Client: A lone tryptophan lies in a loop beside the helices that form the site on my target, a RelE/StbE family addiction module toxin from Bacillota.

The target sequence is: MCYRQGMEKPKFDFIRRKDGSSEFEDFLNSIPEKDAAKLLAVIKRSEEHGLLVAQRMEWVKKLDSDLYELRSKVGSNIQRAIYFQKVGNEYLITHGFTKKQQRTPRSEIEHARRMREEYEKGNNYE

My starting 65-residue minibinder is: EDEDIIDKFFKEFKKMSTDELKRTLAILEKMKKFLAKQGSDNSDMAEQVEILIAFAERLLSKRAQ

Predicted starting complex, target first:
């Protein structure tokens, strides 16, 4: 699907539980401060440059039909955040994880898919 | 070396008041724009500035909670 009227900048936000907390914020608090700042900087760069540039620079990558990942690293510490399209240029990050294997684990993809389904039904997430 | 510099700035940012940190963030945003105008938005310096901006924004967000 192509964009119209030039390249609308994506806007990323986090899925939140009903109490306002966020699994992604919990993740950012669990990793070293520099790794968290770098991942947030990559998200910002993707918003500012657009998804075509982000894909070319490998800041983002498609995981399957409806899920994508944001990609950052600091040294040997590899961080990922999975996201999906909410509506138009708006995207929601489900969660983040530290990558220990060459491929994104199936369990992380299934976790993100479940979070998306719950969000779309209005269950557990807002 | 770059890690030492960034770690030092993180420590300095944590000591700043919210007002001081907001003013520092505005300066960092101006530096980011300047580097982009000079065609240096992919440089190591631009990356460092962006990491500092992200940290400052997150620190401000945590203080607001």
């Amino acid at each position: 699907m192509c964009y119209r009227q030039g390249m609308e900048k994506p806007k990323f936000d986090f899925i939140r539980r009903k109490d306002g907390s966020s699994e992604f914020e919990d993740f950012l608090n669990s990793i070293p401060e520099k790794d968290a700042a770098k991942l947030l900087a990559v998200i910002k760069r993707s918003e500012e440059h657009g998804l075509l540039v982000a894909q070319r620079m490998e800041w983002v990558k498609k995981l399957d039909s409806d899920l994508y990942e944001l990609r950052s690293k600091v040294g040997s510490n590899i961080q990922r955040a999975i996201y999906f399209q909410k509506v138009g240029n708006e995207y929601l990050i489900t969660h983040g994880f530290t990558k220990k294997q060459q491929r994104t684990p199936r369990s992380e993809i299934e976790h993100a898919r479940r979070m998306r389904e719950e969000y779309e039904k209005g269950n557990n997430y807002e | 070396e770059d890690e030492d510099i960034i770690d030092k700035f993180f420590k300095e940012f944590k000591k700043m008041s919210t007002d001081e940190l907001k003013r520092t963030l505005a300066i960092l945003e101006k530096m980011k724009k300047f580097l982009a105008k000079q065609g240096s938005d992919n440089s190591d310096m631009a990356e460092q500035v962006e990491i500092l901006i992200a940290f400052a924004e997150r620190l401000l967000s945590k203080r607001a909670q």

Consultant: All structures and binding effects here are predictions from modelled interfaces, not measurements. Changes are always in the binder, and the partners they touch belong to the target.

Client: In helix 3, Ala46 grazes target Arg45, Glu47 pairs with Lys38, and Ala54 rests on Ala37, Leu40 and Ala41. If we make Ala46Gln, Glu47Asp and Ala54Phe, do we lose affinity?

Consultant: Yes, predicted affinity falls sharply, and no reliable pose emerges. Phenylalanine may be too large for the alanine's space, though no change is isolated.

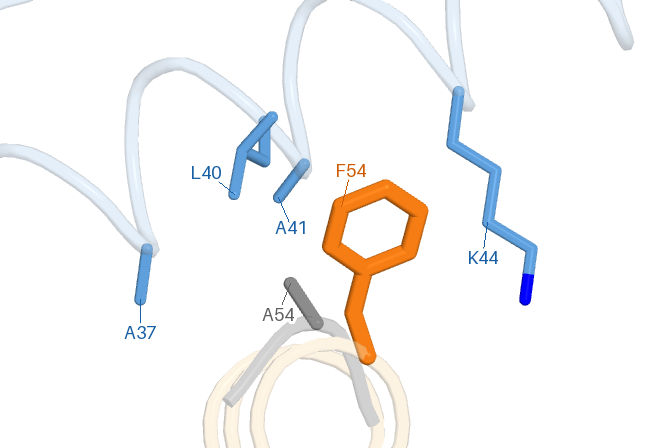
Ala54Phe, with the old side chain gray, the new one orange, and target Ala37, Leu40, Ala41 and Lys44 blue. Throughout, dashed lines are the polar contacts of just the one model drawn; the text goes by what most predictions agree on, which may be fewer bonds.

Client: Glu50 forms a salt bridge with target Arg45, while Arg58 touches Leu28, Asn29 and Leu40. Do Glu50Tyr, Ala54Tyr and Arg58Val tighten or loosen the modelled complex?

Consultant: They loosen it greatly, leaving no trustworthy placement. Crowding at binder position 54 is again plausible, and valine cannot supply arginine's hydrogen bond to Asn29.

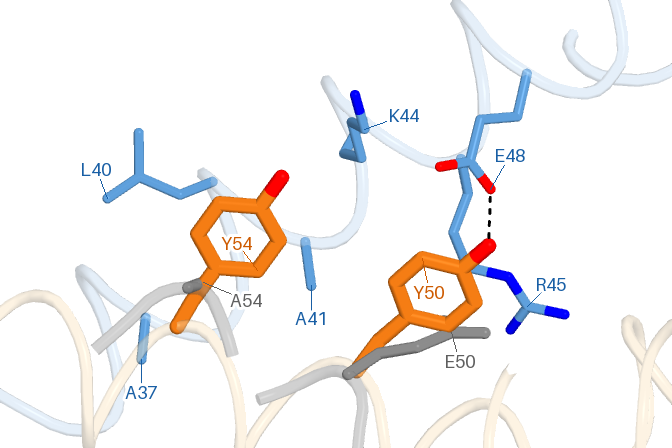
Ala54Tyr and Glu50Tyr beside target Ala37, Leu40, Ala41 and Arg45.

Client: Loop residues Glu3 and Asp41 make backbone hydrogen bonds with target Lys34 and Arg45, respectively. Characterise the effect of Glu3Arg with Asp41Glu.

Consultant: Neutral: predicted binding is about the same. Arg3 has no lasting partner, suggesting that its bond is dispensable, while Glu41 preserves both bond and charge.

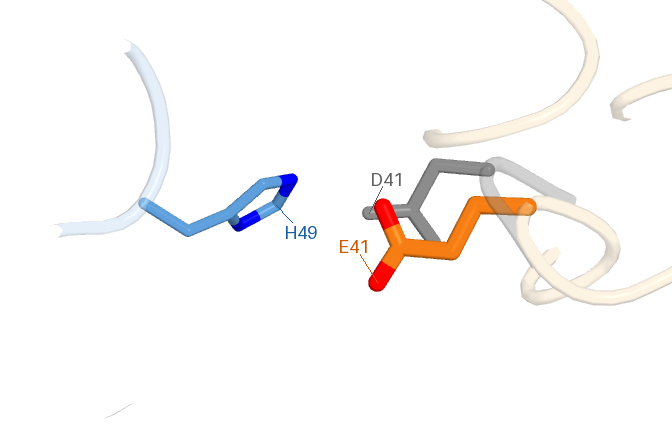
Asp41Glu near target His49.

Client: Phe10, in helix 1, lies against target Glu33 and Lys34. Before I order Glu3Asp, Phe10His and Glu50Tyr, do they hurt binding?

Consultant: No, they are predicted to be essentially neutral. Asp3 keeps the backbone bond and His10 touches only Glu33. Tyr50 spreads over Ala41, Lys44, Arg45 and Glu48, hydrogen bonding to the last. Those gains may offset the salt bridges lost from binder Glu50 and Lys14.

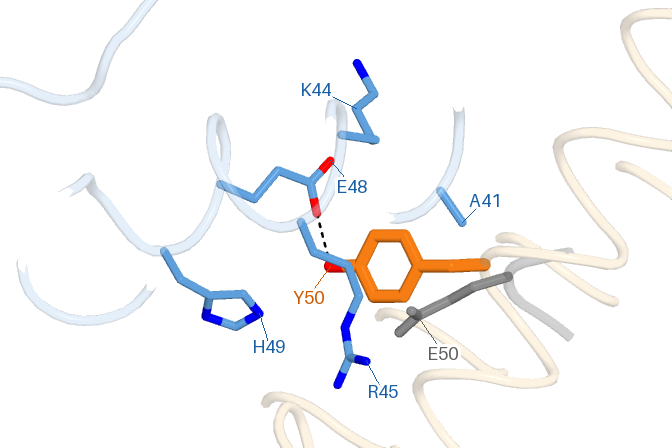
Glu50Tyr among target Ala41, Lys44, Arg45 and Glu48.

Client: Ile51, in helix 3, leans on target Lys38. Does a variant with Phe10Ile, Glu47Gln and Ile51Phe retain less affinity than the start?

Consultant: Yes, far less in the prediction. Ile10 touches only Lys34, Gln47 merely brushes Arg45, and Phe51 meets Lys34 and Ala37. Both helix 3 changes give up Lys38, which may explain the cost.

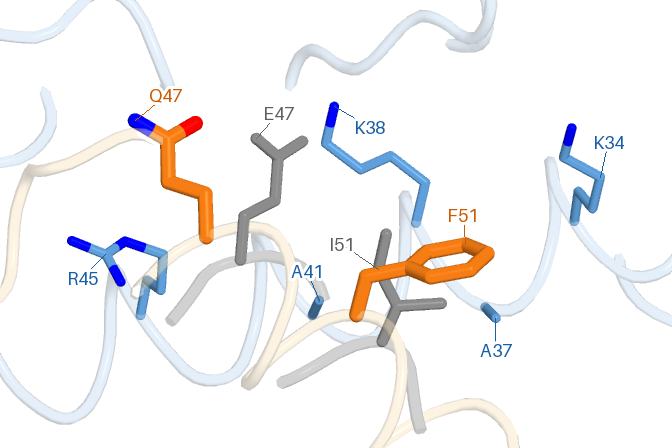
Ile51Phe and Glu47Gln with target Lys34, Ala37, Lys38 and Arg45.

Client: Asn42 in the loop and Ser61 in helix 3 lack steady partners. If we make Asn42Phe, Glu50Ala and Ser61Lys, removing the Arg45 salt bridge, do we lose affinity?

Consultant: No, we gain predicted affinity, and all three changes carry forward in the best design so far. Phe42 settles against target His49, Val53, Met57 and Trp59, and binder Asp41 now touches His49 too. Ala50 still meets Arg45, while Lys61 skims Glu25. Covering that largely hydrophobic patch with a ring is a likely reason, though it is not tested alone.

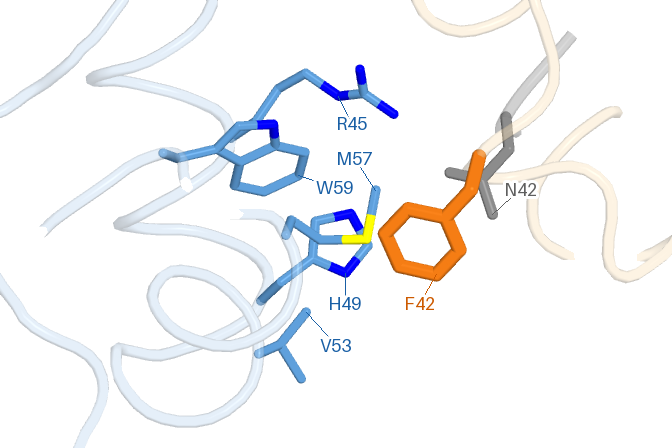
Asn42Phe beside target His49, Val53, Met57 and Trp59.

Client: On that new design, does Phe10Ser with Ala54Tyr, facing target Glu33 and Ala37 respectively, tighten or loosen the complex?

Consultant: It loosens the modelled complex severely, with no dependable pose. Serine probably gives up packing while tyrosine crowds the target helix.

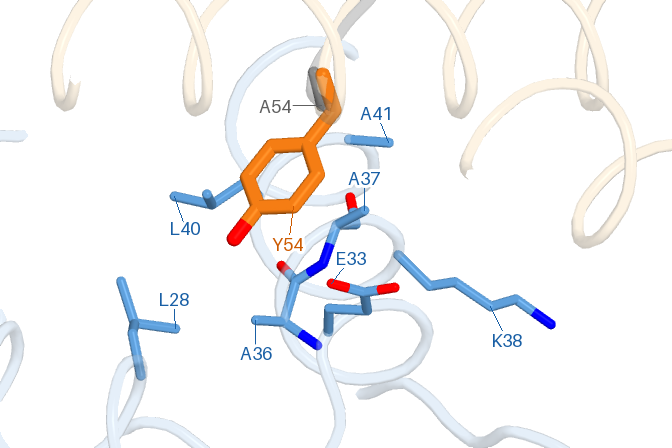
Ala54Tyr laid onto the earlier design's pose, near target Ala37, Leu40 and Ala41.

Client: Neither Glu1 nor Glu3 holds the target steadily in this design. Characterise Glu1Asp with Glu3Asp.

Consultant: Neutral: computed binding is essentially unaltered. Asp1 stays free, Asp3 grazes Lys34, and binder Asp4 loses its salt bridge to that lysine. The acidic tip seems to contribute little.

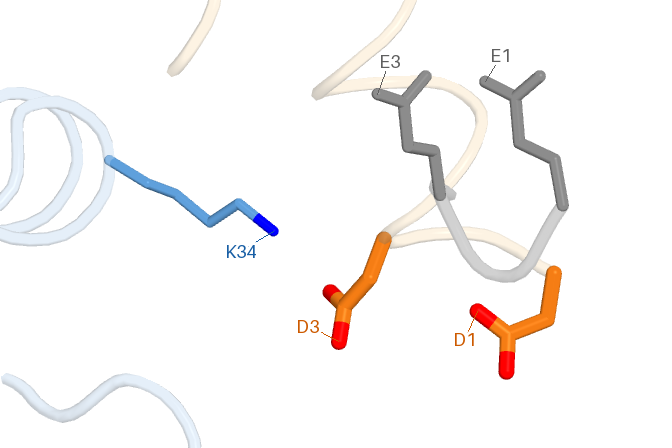
Glu3Asp and Glu1Asp with target Lys34, the old binder laid onto the new pose.

Client: Asp4 pairs with target Lys34, binder Lys37 in helix 2 has no regular partner, and Asp41 meets Arg45 and His49. Before I order Asp4Pro, Lys37Ser and Asp41Ala, do they hurt?

Consultant: Yes, predicted binding suffers badly. None of the new residues holds the target, and binder Phe42 loses His49 and Val53. Asp41 may help position the loop that presents the ring.

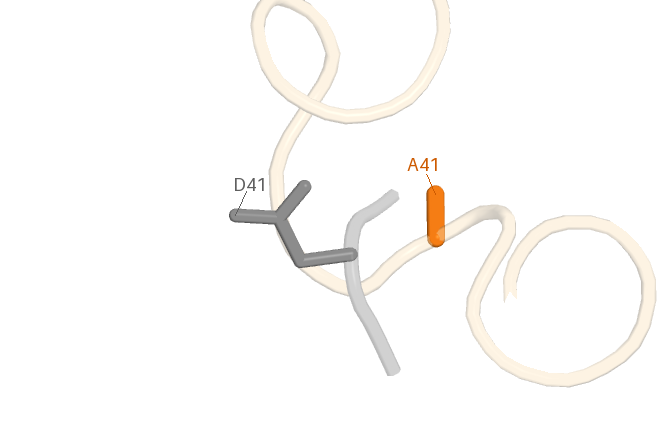
Asp41Ala, with the old binder laid onto the new pose.

Client: Asp41Ile, Phe42Asp and Glu47Asp alter that loop and the salt bridge to target Lys38. Does this variant retain less affinity than the best design so far?

Consultant: Yes, it is predicted to retain less. Ile41 keeps the backbone bond and touches His49 and Met57, while Asp47 switches to Arg45. Asp42 reaches only Met57, and a small, charged group probably suits this greasy patch poorly.

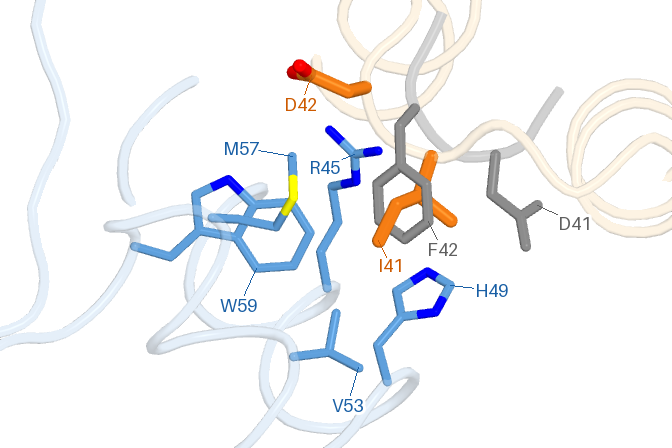
Asp41Ile and Phe42Asp with target Arg45, His49, Val53, Met57 and Trp59.

Client: Lys32, in helix 2, pairs with target Glu48, and Phe10 still covers Glu33 and Lys34. If we make Phe10Ile and Lys32His, do we lose affinity?

Consultant: No, predicted affinity is kept, though neither change carries forward. His32 hydrogen bonds to Glu48 and Ile10 retains Lys34, so neither that salt bridge nor the ring at position 10 appears essential.

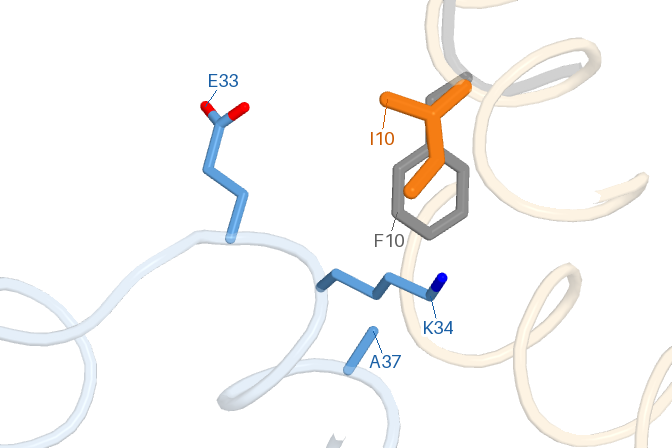
Phe10Ile beside target Glu33, Lys34 and Ala37.

Client: In helix 1, Asp7 bridges to target Lys34, and Lys14 to Glu33. Do Asp7Glu, Lys14Arg and Asp41His tighten or loosen the complex?

Consultant: They loosen it in the model. Arg14 and His41 preserve the earlier contacts, but Glu7 scarcely reaches Lys34. The cause could be that lost bridge or the loss of negative charge near target Arg45.

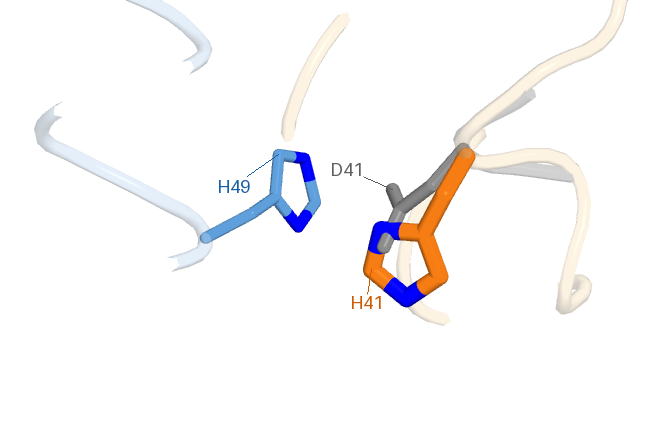
Asp41His next to target His49.

Client: Phe55, in helix 3, rests against target Glu33. Characterise Phe55Asn together with Asp7Gln and Lys32Arg, at the bridges to Lys34 and Glu48.

Consultant: Strongly unfavourable: predicted binding suffers, and the binder finds no convincing position. Phe55 may support the binder's own helices as well as the interface, but there are no contacts to confirm a cause.

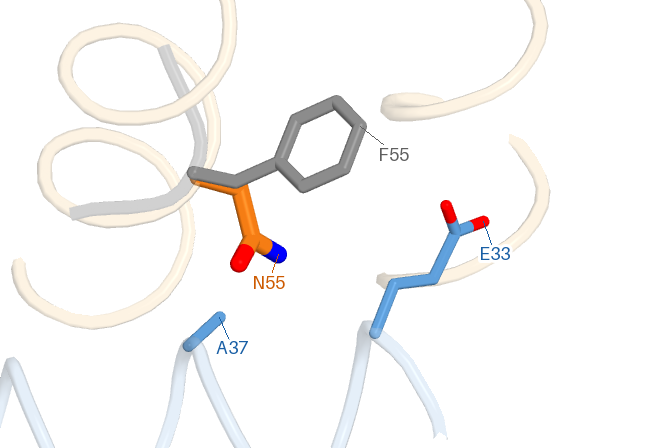
Phe55Asn laid onto the earlier design's pose, near target Glu33 and Ala37.

Client: Asp7Pro removes a partner of target Lys34, and Ala54Ser adds a hydroxyl facing Ala37, Leu40 and Ala41. Before I order the pair, does it hurt?

Consultant: Yes, computed binding suffers greatly, with no credible pose. Proline could disrupt helix 1, and even a small polar group may be costly against that nonpolar surface.

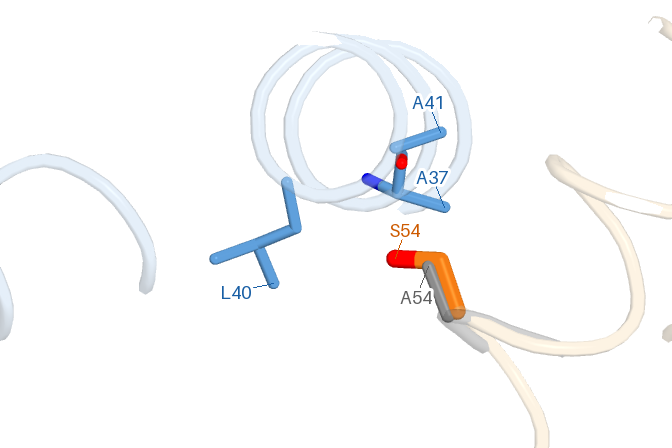
Ala54Ser laid onto the earlier design's pose, facing target Ala37, Leu40 and Ala41.

Client: Phe42 covers the patch around target Trp59, Ala50 touches Arg45, and Ile51 touches Lys38. Does the Phe42Trp, Ala50Met and Ile51Lys variant retain less affinity?

Consultant: Yes, much less is predicted, and its placement is uncertain. Lys51 might repel target Lys38, or tryptophan might overfill the patch; the effects cannot be separated.

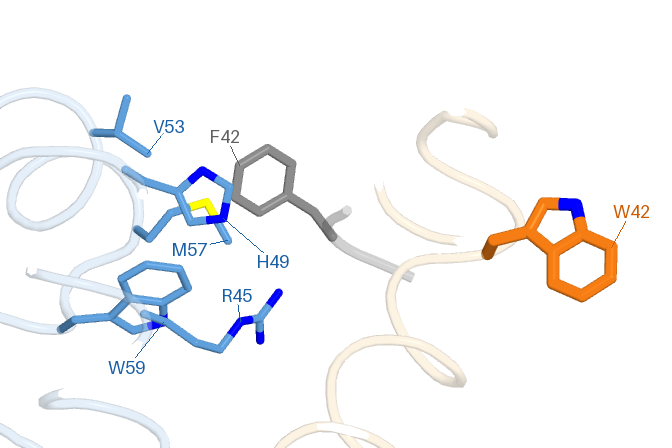
Phe42Trp laid onto the earlier design's pose, by target His49, Val53, Met57 and Trp59.

Client: Arg58 now pairs with target Glu25, lies on Leu28 and hydrogen bonds to Asn29. If we make Arg58Thr with Asp7Trp and Phe42Thr, do we lose affinity?

Consultant: Yes, predicted affinity falls steeply and the binder shifts. Trp7 lies against Lys34, but Thr42 only brushes Arg45 and Thr58 hardly reaches Leu40. Threonine seems too short to replace either anchor.

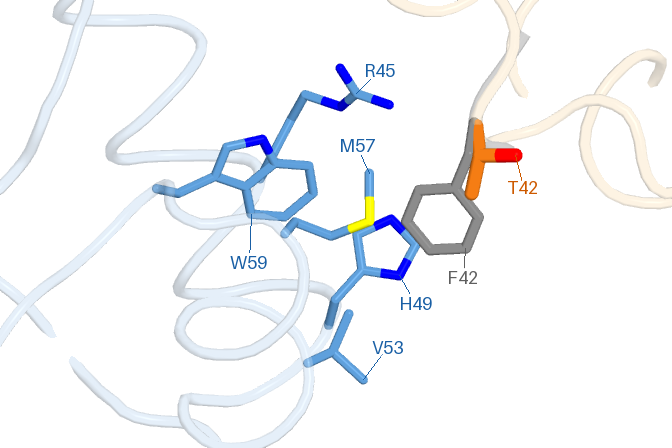
Phe42Thr with target Arg45, His49, Val53, Met57 and Trp59.

Client: Do Asp41Asn, at the contact with target Arg45 and His49, and Ala54Gln, opposite Leu40, tighten or loosen the complex?

Consultant: They loosen the modelled complex greatly. Gln54 still meets Ala37, Leu40 and Ala41, but Asn41 disengages and binder Phe42 loses His49 and Trp59. Either the missing charge or the extra bulk could unseat the loop.

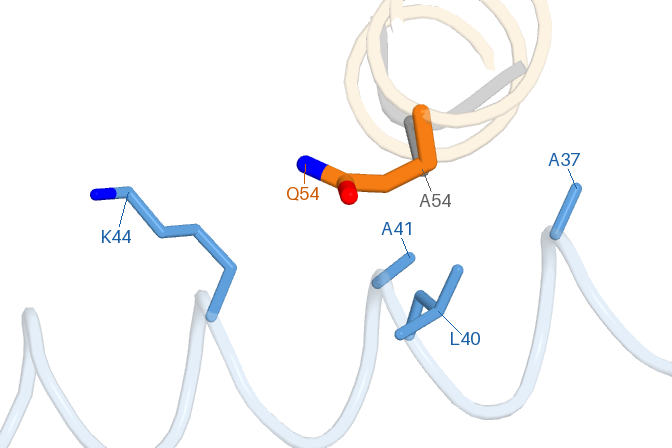
Ala54Gln against target Ala37, Leu40, Ala41 and Lys44.

Client: Phe10 and Phe55 both touch target Glu33. Characterise Phe10Met with Phe55His.

Consultant: Very unfavourable: predicted binding suffers and no reliable pose remains. Since position 10 tolerates histidine or isoleucine in some variants, I suspect the more polar residue at 55.

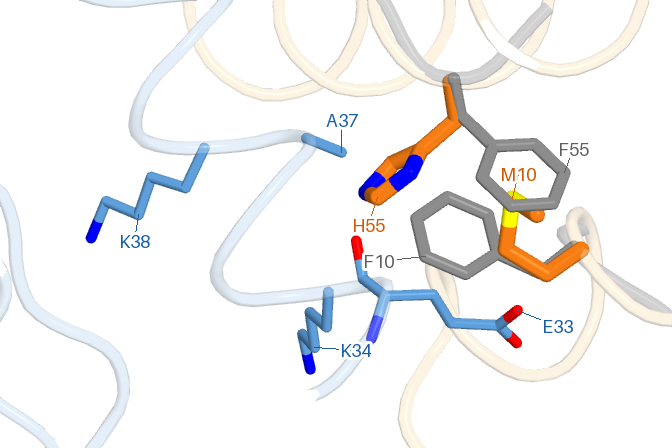
Phe10Met and Phe55His laid onto the earlier design's pose, near target Glu33, Lys34, Ala37 and Lys38.

Client: Glu1 has no steady partner, and Phe10 spans target Glu33 and Lys34. Before I order Glu1Asp with Phe10Met, does it hurt binding?

Consultant: No, it is actually predicted to help, and both changes are kept. Asp1 remains free, Met10 touches both residues, and binder Asp7 adds packing against Lys34. Flexible methionine may fit their side-chain stems better, though these similar contacts do not fully explain the gain.

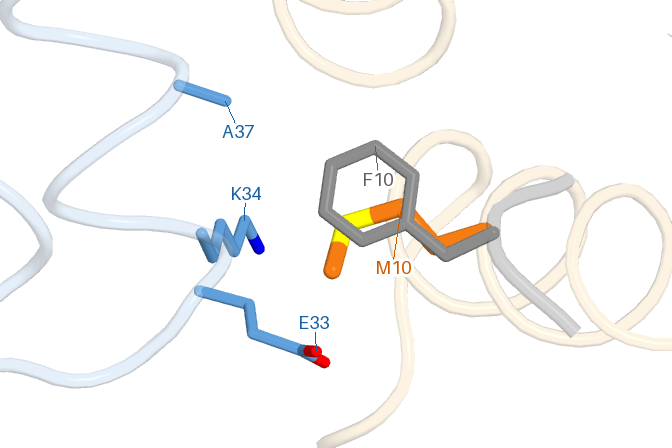
Phe10Met beside target Glu33, Lys34 and Ala37.

Client: Which design comes out best overall?

Consultant: The one carrying Glu1Asp, Phe10Met, Asn42Phe, Glu50Ala and Ser61Lys. Its predicted binding is far better than the start's, and its interface is modelled with confidence.

Its sequence is: DDEDIIDKFMKEFKKMSTDELKRTLAILEKMKKFLAKQGSDFSDMAEQVAILIAFAERLLKKRAQ

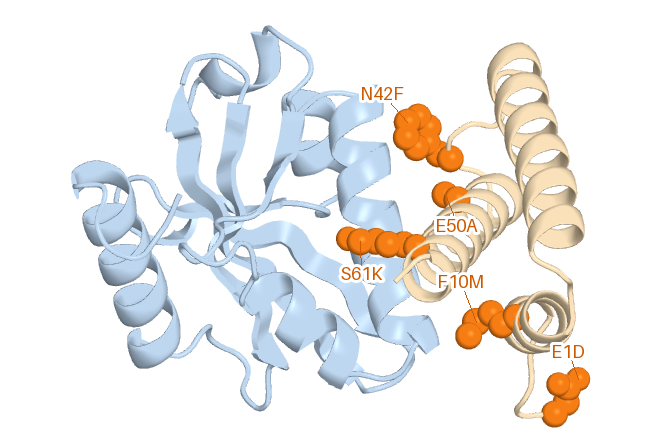
The whole final complex, with the target pale blue, the binder pale orange, and side chains that differ from the start as orange spheres.

Client: So what does this target want from a binder?

Consultant: The predictions favour phenylalanine at binder position 42, covering target His49, Val53, Met57 and Trp59, beside an acidic residue at 41. Along helix 3, they favour tiny Ala54 against Ala37, Leu40 and Ala41, hydrophobic Ile51 and Phe55 nearby, and long Arg58 reaching Glu25, Leu28 and Asn29. Methionine suits position 10. Around these, binder Asp4 and Asp7 pair with target Lys34, Lys14 with Glu33, and Lys32 with Glu48, while position 50 can do without its salt bridge.

They disfavour anything larger than alanine at 54, small polar residues at 42, losing the acid at 41, and polar replacements at 55. Because every variant combines changes, each of these preferences remains an inference.